# Antibody Fv variants against a Vagococcus DUF1801 domain-containing protein

Target sequence: MDNTKVTLDQNFNNIAKNYTPEIQILDNDTRDLIYSVLPSVIEVIWEKQKTIGYGISPKKMSGHFCYIAFNKEHVTLGFNYGSELEDSTNLLEGVGKLMRHVKIKNQDILSSKPLRELLIYASSYRVTK

Starting Fv: VH: EVQLVESGGGLIQPGGSLRLSCVVSGFTRKFYMDSWIRQAPGKGLEWVSVIIGEDYPKYADSVKGRFTISRDSSQNTLYLQMNSLRAEDTAVYYCARDPRNFMAWGQGTLVTVSS VL: DIQMTQSPSPLSASVGDRVTITCQASQDIVPALNWYQQKPGKAPKLLIHDATTLQAGVPSRFSGSGSGTDFTFTISSLQPEDIATYYCQQYLSISMTFGGGTKVEIK

Computed backbone of the complex, before any changes:
């Protein structure tokens, strides 16, 4: 009876269908990357904001470690505590107090070791506390 | 269909080494987690190791320092190098691949560690 | 490390019986739990992920429920082909520990 995963895929597609095929592929690949780092991740979709939050708790923003924000020319991969993460290769952009992001413009960035390591580190930062 | 085929098992004396291979076919996703899981004769399932991406491995305490997981990133082959083998390492070893909550398993390869 | 305690083990039932297997985690694992079926001499087969979500092609007589620390796997009407050992597995951490297994046998 549980259709939770089917509903999440439908809600994702409701946002993604408004973008070019190239952006849709990048969004799906970014989503896959996040799951490959933490298969237990909980995905929360805000369709009106065109964002997807990721954490180990569906009800607490402090438990989220990253998010996807849709854009017409790239995928924004955000890090909820990005200002506190080690970023020796200068992947992170942004000026907020905590949040930082990476603009995913192509597959090369998604496949990079620095991004994967940043995402692995972020997945355990504060989320377990 | 996704298929995983393990090989490289056999009979080995304590203190010996073996390398297991797992060939994956029918798989097209770019991002996934790969694992080795083992099952001693008549016992339950025990995770052994996982690798994320090309170079982020983790190991069970019972094998840490003795086993090394690796993957050929340009091909669909997963490896488990097993050194300093002990009798308690005797098990069927399975490889598995997990792309976004869809875990697929191989059929297993038997490793027997006995004098 | 997250300990998974599975019960009963073993379990005997008749064809047509409702079979219930429970799994208890040593800490909150949210719904990060899988259920597997393993037949003798075969690799495990994933039946349910995220505690409640049935894999494609899995018969509807199989179901899962629960969240947090307490999880239940149910076969609504046991069939002869359901004779197997069933395992829960947590995947909240990448140290993806398994329950001890429940061997289901026909009386």
């Amino acid at each position: 009876m549980d259709n939770t995963k089917v509903t999440l895929d439908q809600n994702f597609n409701n946002i993604a269908k408004n973008y070019t095929p190239e952006i849709q592929i990048l969004d799906n690949d970014t989503r896959d990357l996040i799951y490959s780092v933490l298969p237990s991740v909980i995905e929360v979709i805000w369709e009106k904001q065109k964002t997807i939050g990721y954490g180990i708790s569906p009800k607490k923003m402090s438990g989220h470690f990253c998010y996807i924000a849709f854009n017409k020319e790239h995928v924004t991969l955000g890090f909820n505590y990005g200002s506190e993460l080690e970023d020796s290769t200068n992947l992170l952009e942004g000026v907020g107090k905590l949040m930082r992001h990476v603009k995913i413009k192509n597959q090369d960035i998604l496949s990079s070791k620095p991004l994967r390591e940043l995402l692995i580190y972020a997945s355990s930062y504060r989320v377990t506390k | 269909e996704v298929q995983l085929v393990e090989s490289g098992g056999g009979l080995i004396q304590p203190g010996g080494s073996l390398r297991l291979s797992c060939v994956v076919s029918g798989f097209t996703r770019k991002f996934y987690m790969d694992s080795w899981i083992r099952q001693a004769p008549g016992k339950g399932l025990e995770w052994v190791s996982v690798i994320i991406g090309e170079d982020y491995p983790k190991y069970a305490d019972s094998v840490k320092g003795r086993f090394t997981i690796s993957r050929d990133s340009s091909q669909n082959t997963l490896y488990l190098q097993m050194n300093s083998l002990r009798a308690e390492d005797t098990a069927v070893y399975y490889c598995a691949r997990d792309p976004r909550n869809f875990m697929a398993w191989g059929q297993g390869t038997l490793v027997t560690v006995s004098s | 490390d997250i300990q998974m305690t599975q019960s009963p083990s073993p379990l005997s039932a008749s064809v047509g019986d409702r079979v219930t297997i429970t799994c208890q985690a040593s800490q909150d694992i949210v719904p990060a739990l899988n259920w597997y079926q393993q037949k003798p001499g075969k690799a495990p087969k994933l039946l349910i992920h995220d505690a409640t979500t049935l894999q494609a092609g899995v018969p509807s007589r199989f179901s899962g429920s629960g969240s947090g620390t307490d999880f239940t796997f149910t076969i609504s009407s046991l069939q002869p082909e359901d004779i197997a050992t069933y395992y829960c597995q947590q995947y909240l951490s990448i140290s993806m520990t398994f329950g001890g297994g429940t061997k289901v046998e026909i009386k």

The site on the Vagococcus DUF1801 protein was largely helical, spanning D29 to V37 and Q107 to I120, with loop residues P39 and S40 alongside. Binder residues are marked HC (heavy chain) or LC (light chain) and numbered sequentially along each chain; unmarked residues belong to the target. All structures and binding effects were computed, and none was measured. Each round was compared with the parent, the best design up to that point.

## Round 1: HC F31R

The HC F31R variant was predicted to bind far more weakly than the parent. In CDR-H1, the phenylalanine had rested against D29, D32, L33 and L110, whereas the variant could not be placed reliably. Despite the nearby aspartates, arginine probably made a poor substitute for a ring beside two leucines.

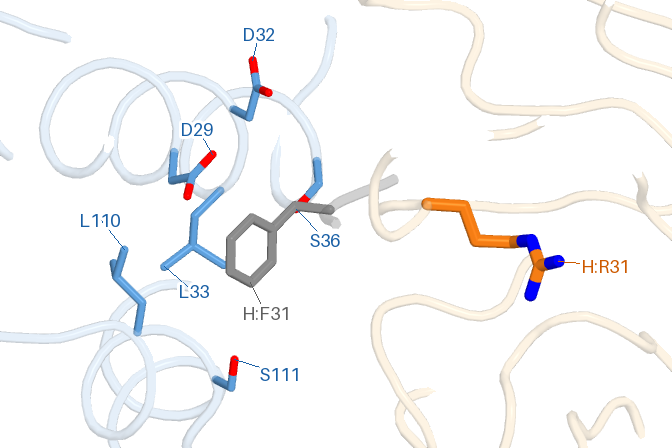
HC F31R overlaid on the parent's pose near D29, D32, L33 and L110, with the old side chain gray, the new one orange and target residues blue. These views use one predicted model apiece and draw its polar contacts as dashes; some don't hold up in repeat predictions, and the text doesn't count them.

## Round 2: HC F31I/D55Q/N101I

HC F31I/D55Q/N101I was expected to weaken binding greatly. It removed the HC F31 ring, the charge behind the HC D55 salt bridge to K113, and an asparagine that grazed K5, Y35 and P39. No dependable pose emerged, and the loss could not be assigned to one change.

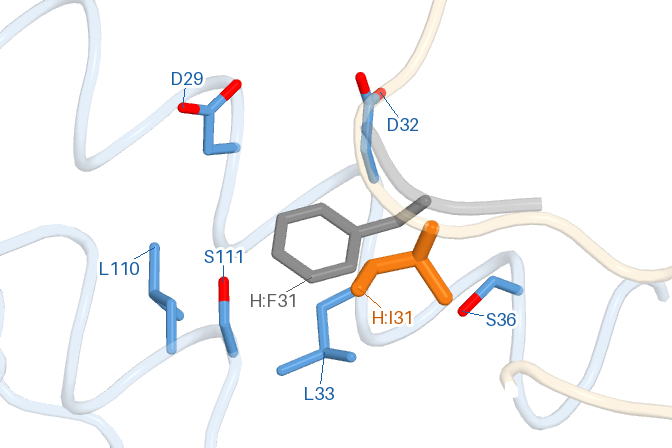
HC F31I overlaid on the parent's pose near D32, L33 and L110.

## Round 3: HC E54Y and LC V30I

With HC E54Y and LC V30I, binding probably deteriorated. Both original residues were peripheral, HC E54 brushing R116 and LC V30 brushing I42 and I56. The variant's placement was uncertain, and these faint contacts did not explain the result.

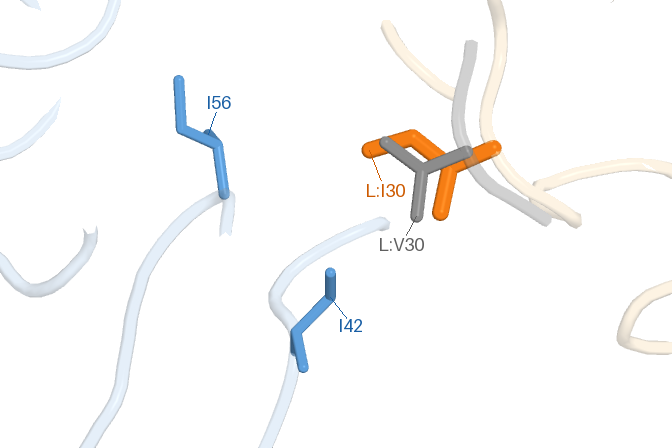
LC V30I with I42 and I56.

## Round 4: HC M33W/N101I

Modelled binding of HC M33W/N101I was weaker than the parent's. The methionine had lain against P39, and the variant lacked a reliable pose. Tryptophan may have been too bulky there, although the lost polar group at HC 101 could also have mattered.

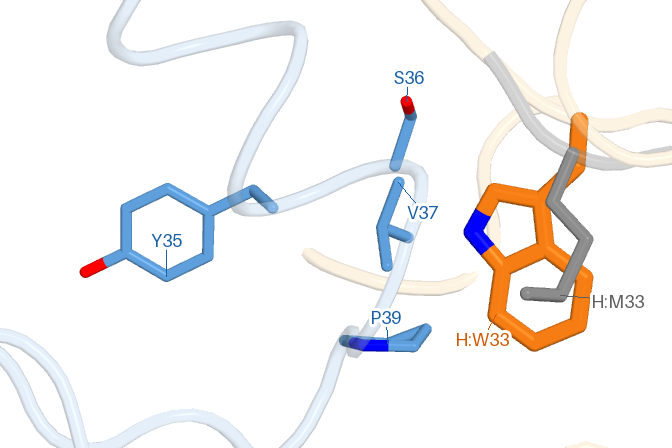
HC M33W with Y35, S36, V37 and P39.

## Round 5: HC M33R

HC M33R was expected to improve binding greatly, and the variant became the parent. Arginine kept the contact with P39 and added hydrogen bonds to the backbone of S36 and V37. Carbonyls at the end of a helix often lack partners, so a long, flexible donor plausibly suited this spot.

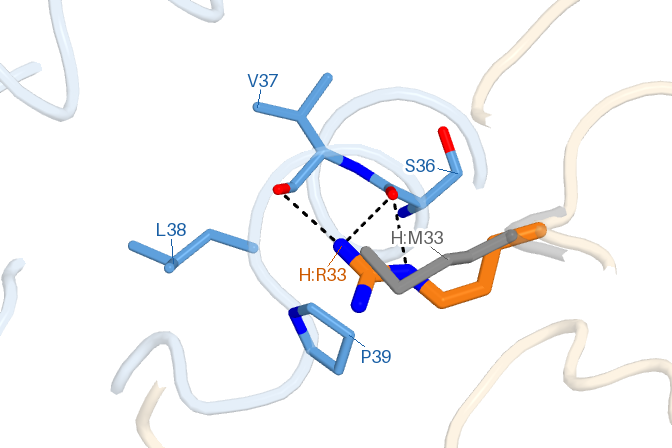
HC M33R with S36, V37, L38 and P39.

## Round 6: HC G53E and LC L92F

For HC G53E with LC L92F, binding probably declined. The glutamate pressed against R116, which glycine had only skimmed, but formed no salt bridge. LC F92 sat closer against S40 than leucine had and made a backbone hydrogen bond to it. These added contacts did not account for the decline, and the parent was retained.

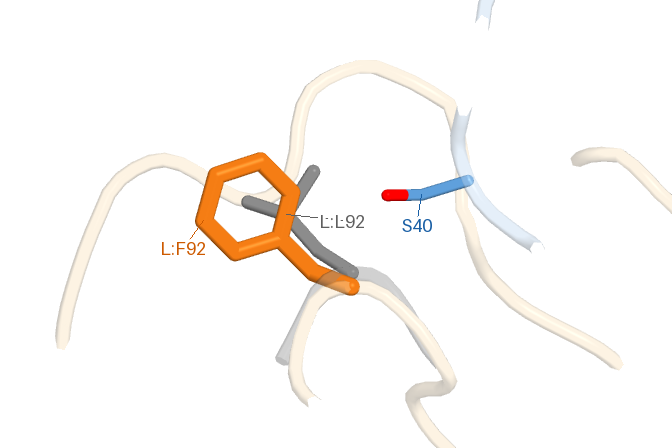
LC L92F with S40.

## Round 7: HC R33V/N101D

The HC R33V/N101D variant had weaker predicted binding than the parent. Valine touched S36 but could not replace the arginine's hydrogen bonds. HC N101 had been hydrogen-bonded to the P39 backbone, whereas aspartate merely approached K5. Losing these donors probably outweighed a new HC K30 hydrogen bond to Q107 and an LC M96 contact with P39.

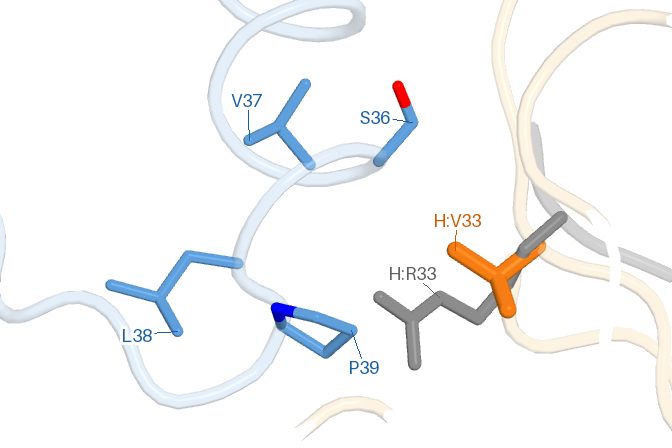
HC R33V with S36, V37, L38 and P39.

## Round 8: HC Y32Q

HC Y32Q was expected to weaken binding sharply. Tyrosine and glutamine each made only marginal contact with S36, so the interface offered no explanation. The ring may instead have supported CDR-H1 between HC F31 and HC R33.

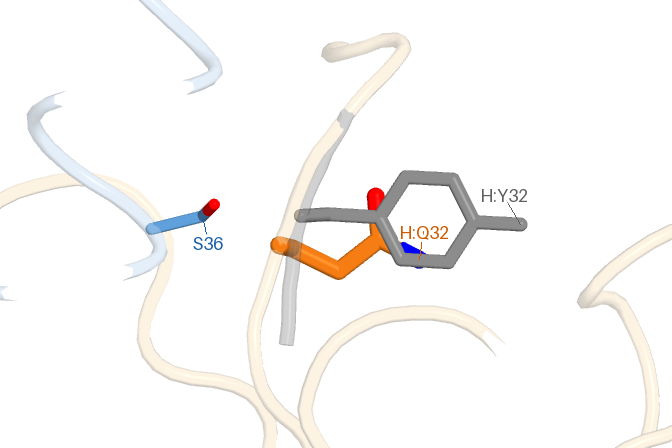
HC Y32Q with S36.

## Round 9: HC P99I and LC V30N

With HC P99I and LC V30N, binding probably improved, and both changes were carried forward. In CDR-H3, proline had hardly reached Y35, while isoleucine settled against D32. LC 30 traded a contact with P58 for a backbone hydrogen bond to K129. Either closer packing on the helix or the new polar contact could have produced the gain.

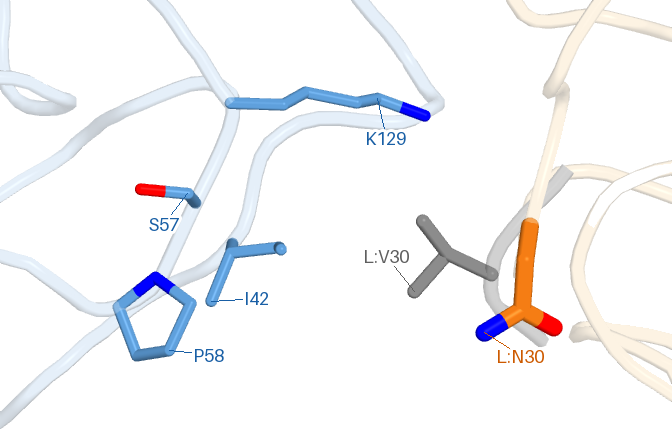
LC V30N with I42, S57, P58 and K129.

## Round 10: HC F31K/I99H and LC L54V

Computed binding for HC F31K/I99H with LC L54V fell far below the parent's, and no trustworthy pose was obtained. HC F31 had covered D29, D32, L33, L110 and S111, and HC I99 had met D32; LC L54 had no consistent target contact. The result echoed the earlier replacements of HC F31, although lysine was not tested alone.

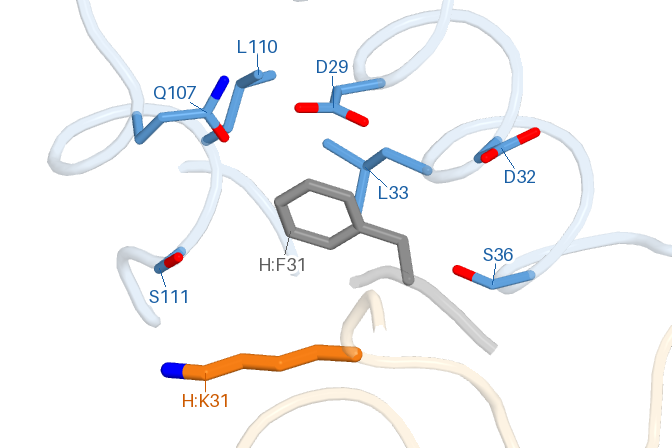
HC F31K overlaid on the parent's pose near D32, L33, L110 and S111.

## Round 11: HC G53L/Y56F and LC Y91F

HC G53L/Y56F with LC Y91F was expected to strengthen binding, and this variant became the parent. Leucine lay against R116, which glycine had scarcely reached and which HC I52 now left for S36. HC 56 extended its contact from I120 to K113, R116 and E117, while LC F91 stayed on P39 and S40. HC D55 gained a salt bridge to K113, and HC I99 reached Y35. Nonpolar groups may have suited the aliphatic stems of this helix's charged residues, but no single change could be credited.

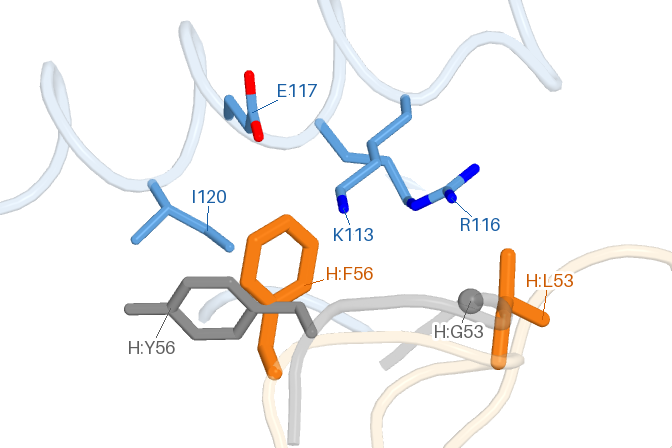
HC Y56F and HC G53L with K113, R116, E117 and I120.

## Round 12: HC Y32M

For HC Y32M, binding probably deteriorated. The tyrosine's faint contact with S36 disappeared, and HC D55 and HC F56 both lost K113, salt bridge included. HC K30 gained contact with Q107, and HC I52 and HC F56 with V37. These distant shifts were consistent with the tyrosine helping to position the heavy-chain loops.

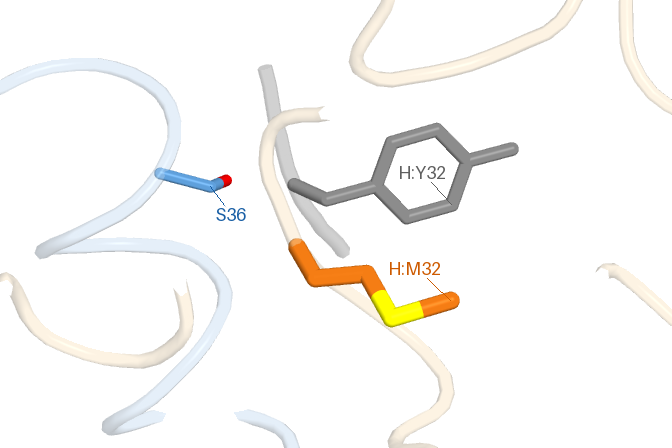
HC Y32M with S36.

## Round 13: HC F56Y

Predicted binding of the HC F56Y revertant was on par with that of the parent, which was kept. Tyrosine retained I120 but gave up K113, R116 and E117. The phenylalanine's broader contact therefore seemed to add little, suggesting that the round 11 gain owed more to HC G53L or LC Y91F.

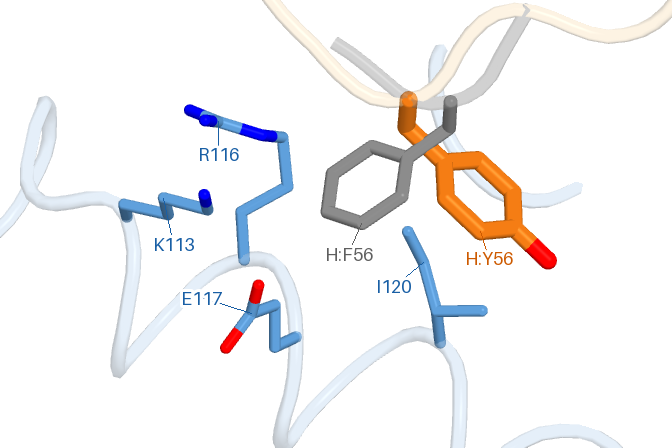
HC F56Y with K113, R116, E117 and I120.

## Round 14: LC T53S

LC T53S was expected to leave binding essentially unchanged and was not adopted. Both threonine and serine only skirted T4 and K5, so the methyl group probably mattered little. HC F56 lost its K113 contact without evident cost.

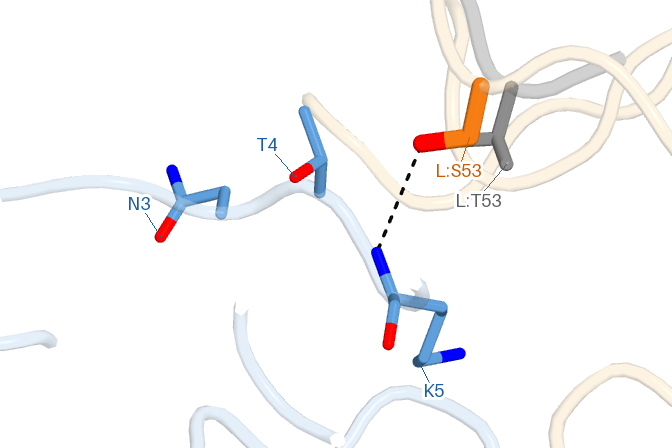
LC T53S with N3, T4 and K5.

## Final design and target preferences

The best design came from round 11 and carried HC M33R/G53L/Y56F/P99I and LC V30N/Y91F. Its predicted binding was far stronger than that of the starting Fv, and its interface was modelled with confidence.

Final Fv: VH: EVQLVESGGGLIQPGGSLRLSCVVSGFTRKFYRDSWIRQAPGKGLEWVSVIILEDFPKYADSVKGRFTISRDSSQNTLYLQMNSLRAEDTAVYYCARDIRNFMAWGQGTLVTVSS VL: DIQMTQSPSPLSASVGDRVTITCQASQDINPALNWYQQKPGKAPKLLIHDATTLQAGVPSRFSGSGSGTDFTFTISSLQPEDIATYYCQQFLSISMTFGGGTKVEIK

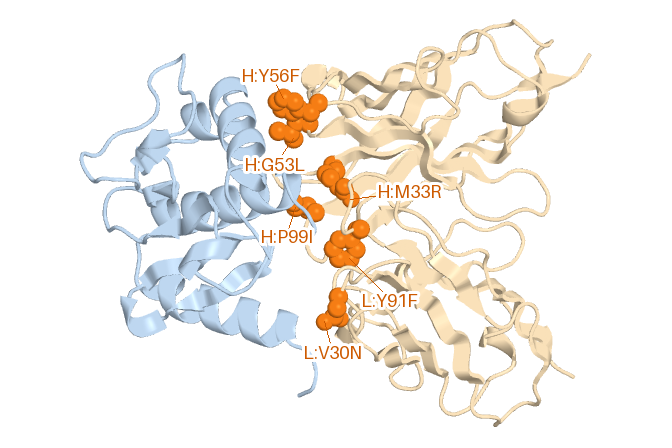
The final complex, with the target pale blue, the binder pale orange and side chains that differ from the start as orange spheres.

The predictions favored phenylalanine at HC 31, over L33 and L110, tyrosine at HC 32 as a likely loop support, and arginine at HC 33, beside S36 and P39. That arginine gave the largest gain, although its backbone hydrogen bonds were not evident in the final model. Nonpolar side chains at HC 53 and HC 99, against R116 and the D32 helix, were favored only in combination with other changes. HC 56 accepted either phenylalanine or tyrosine against I120, and LC 91 kept a ring on P39 and S40.

Polar contacts surrounded this core. Salt bridges joined HC R29 to D32, HC R100 to D9, HC D55 to K113 and R116, and LC D50 to K5, while HC N101 hydrogen-bonded to D9. Their individual contributions were not isolated.

The predictions argued most directly against a positive charge at HC 31 and against removing the HC 32 ring. Tryptophan or valine at HC 33, glutamate at HC 53, and replacements of HC D55 or HC N101 appeared only in disfavored combinations, giving weaker grounds for avoiding them.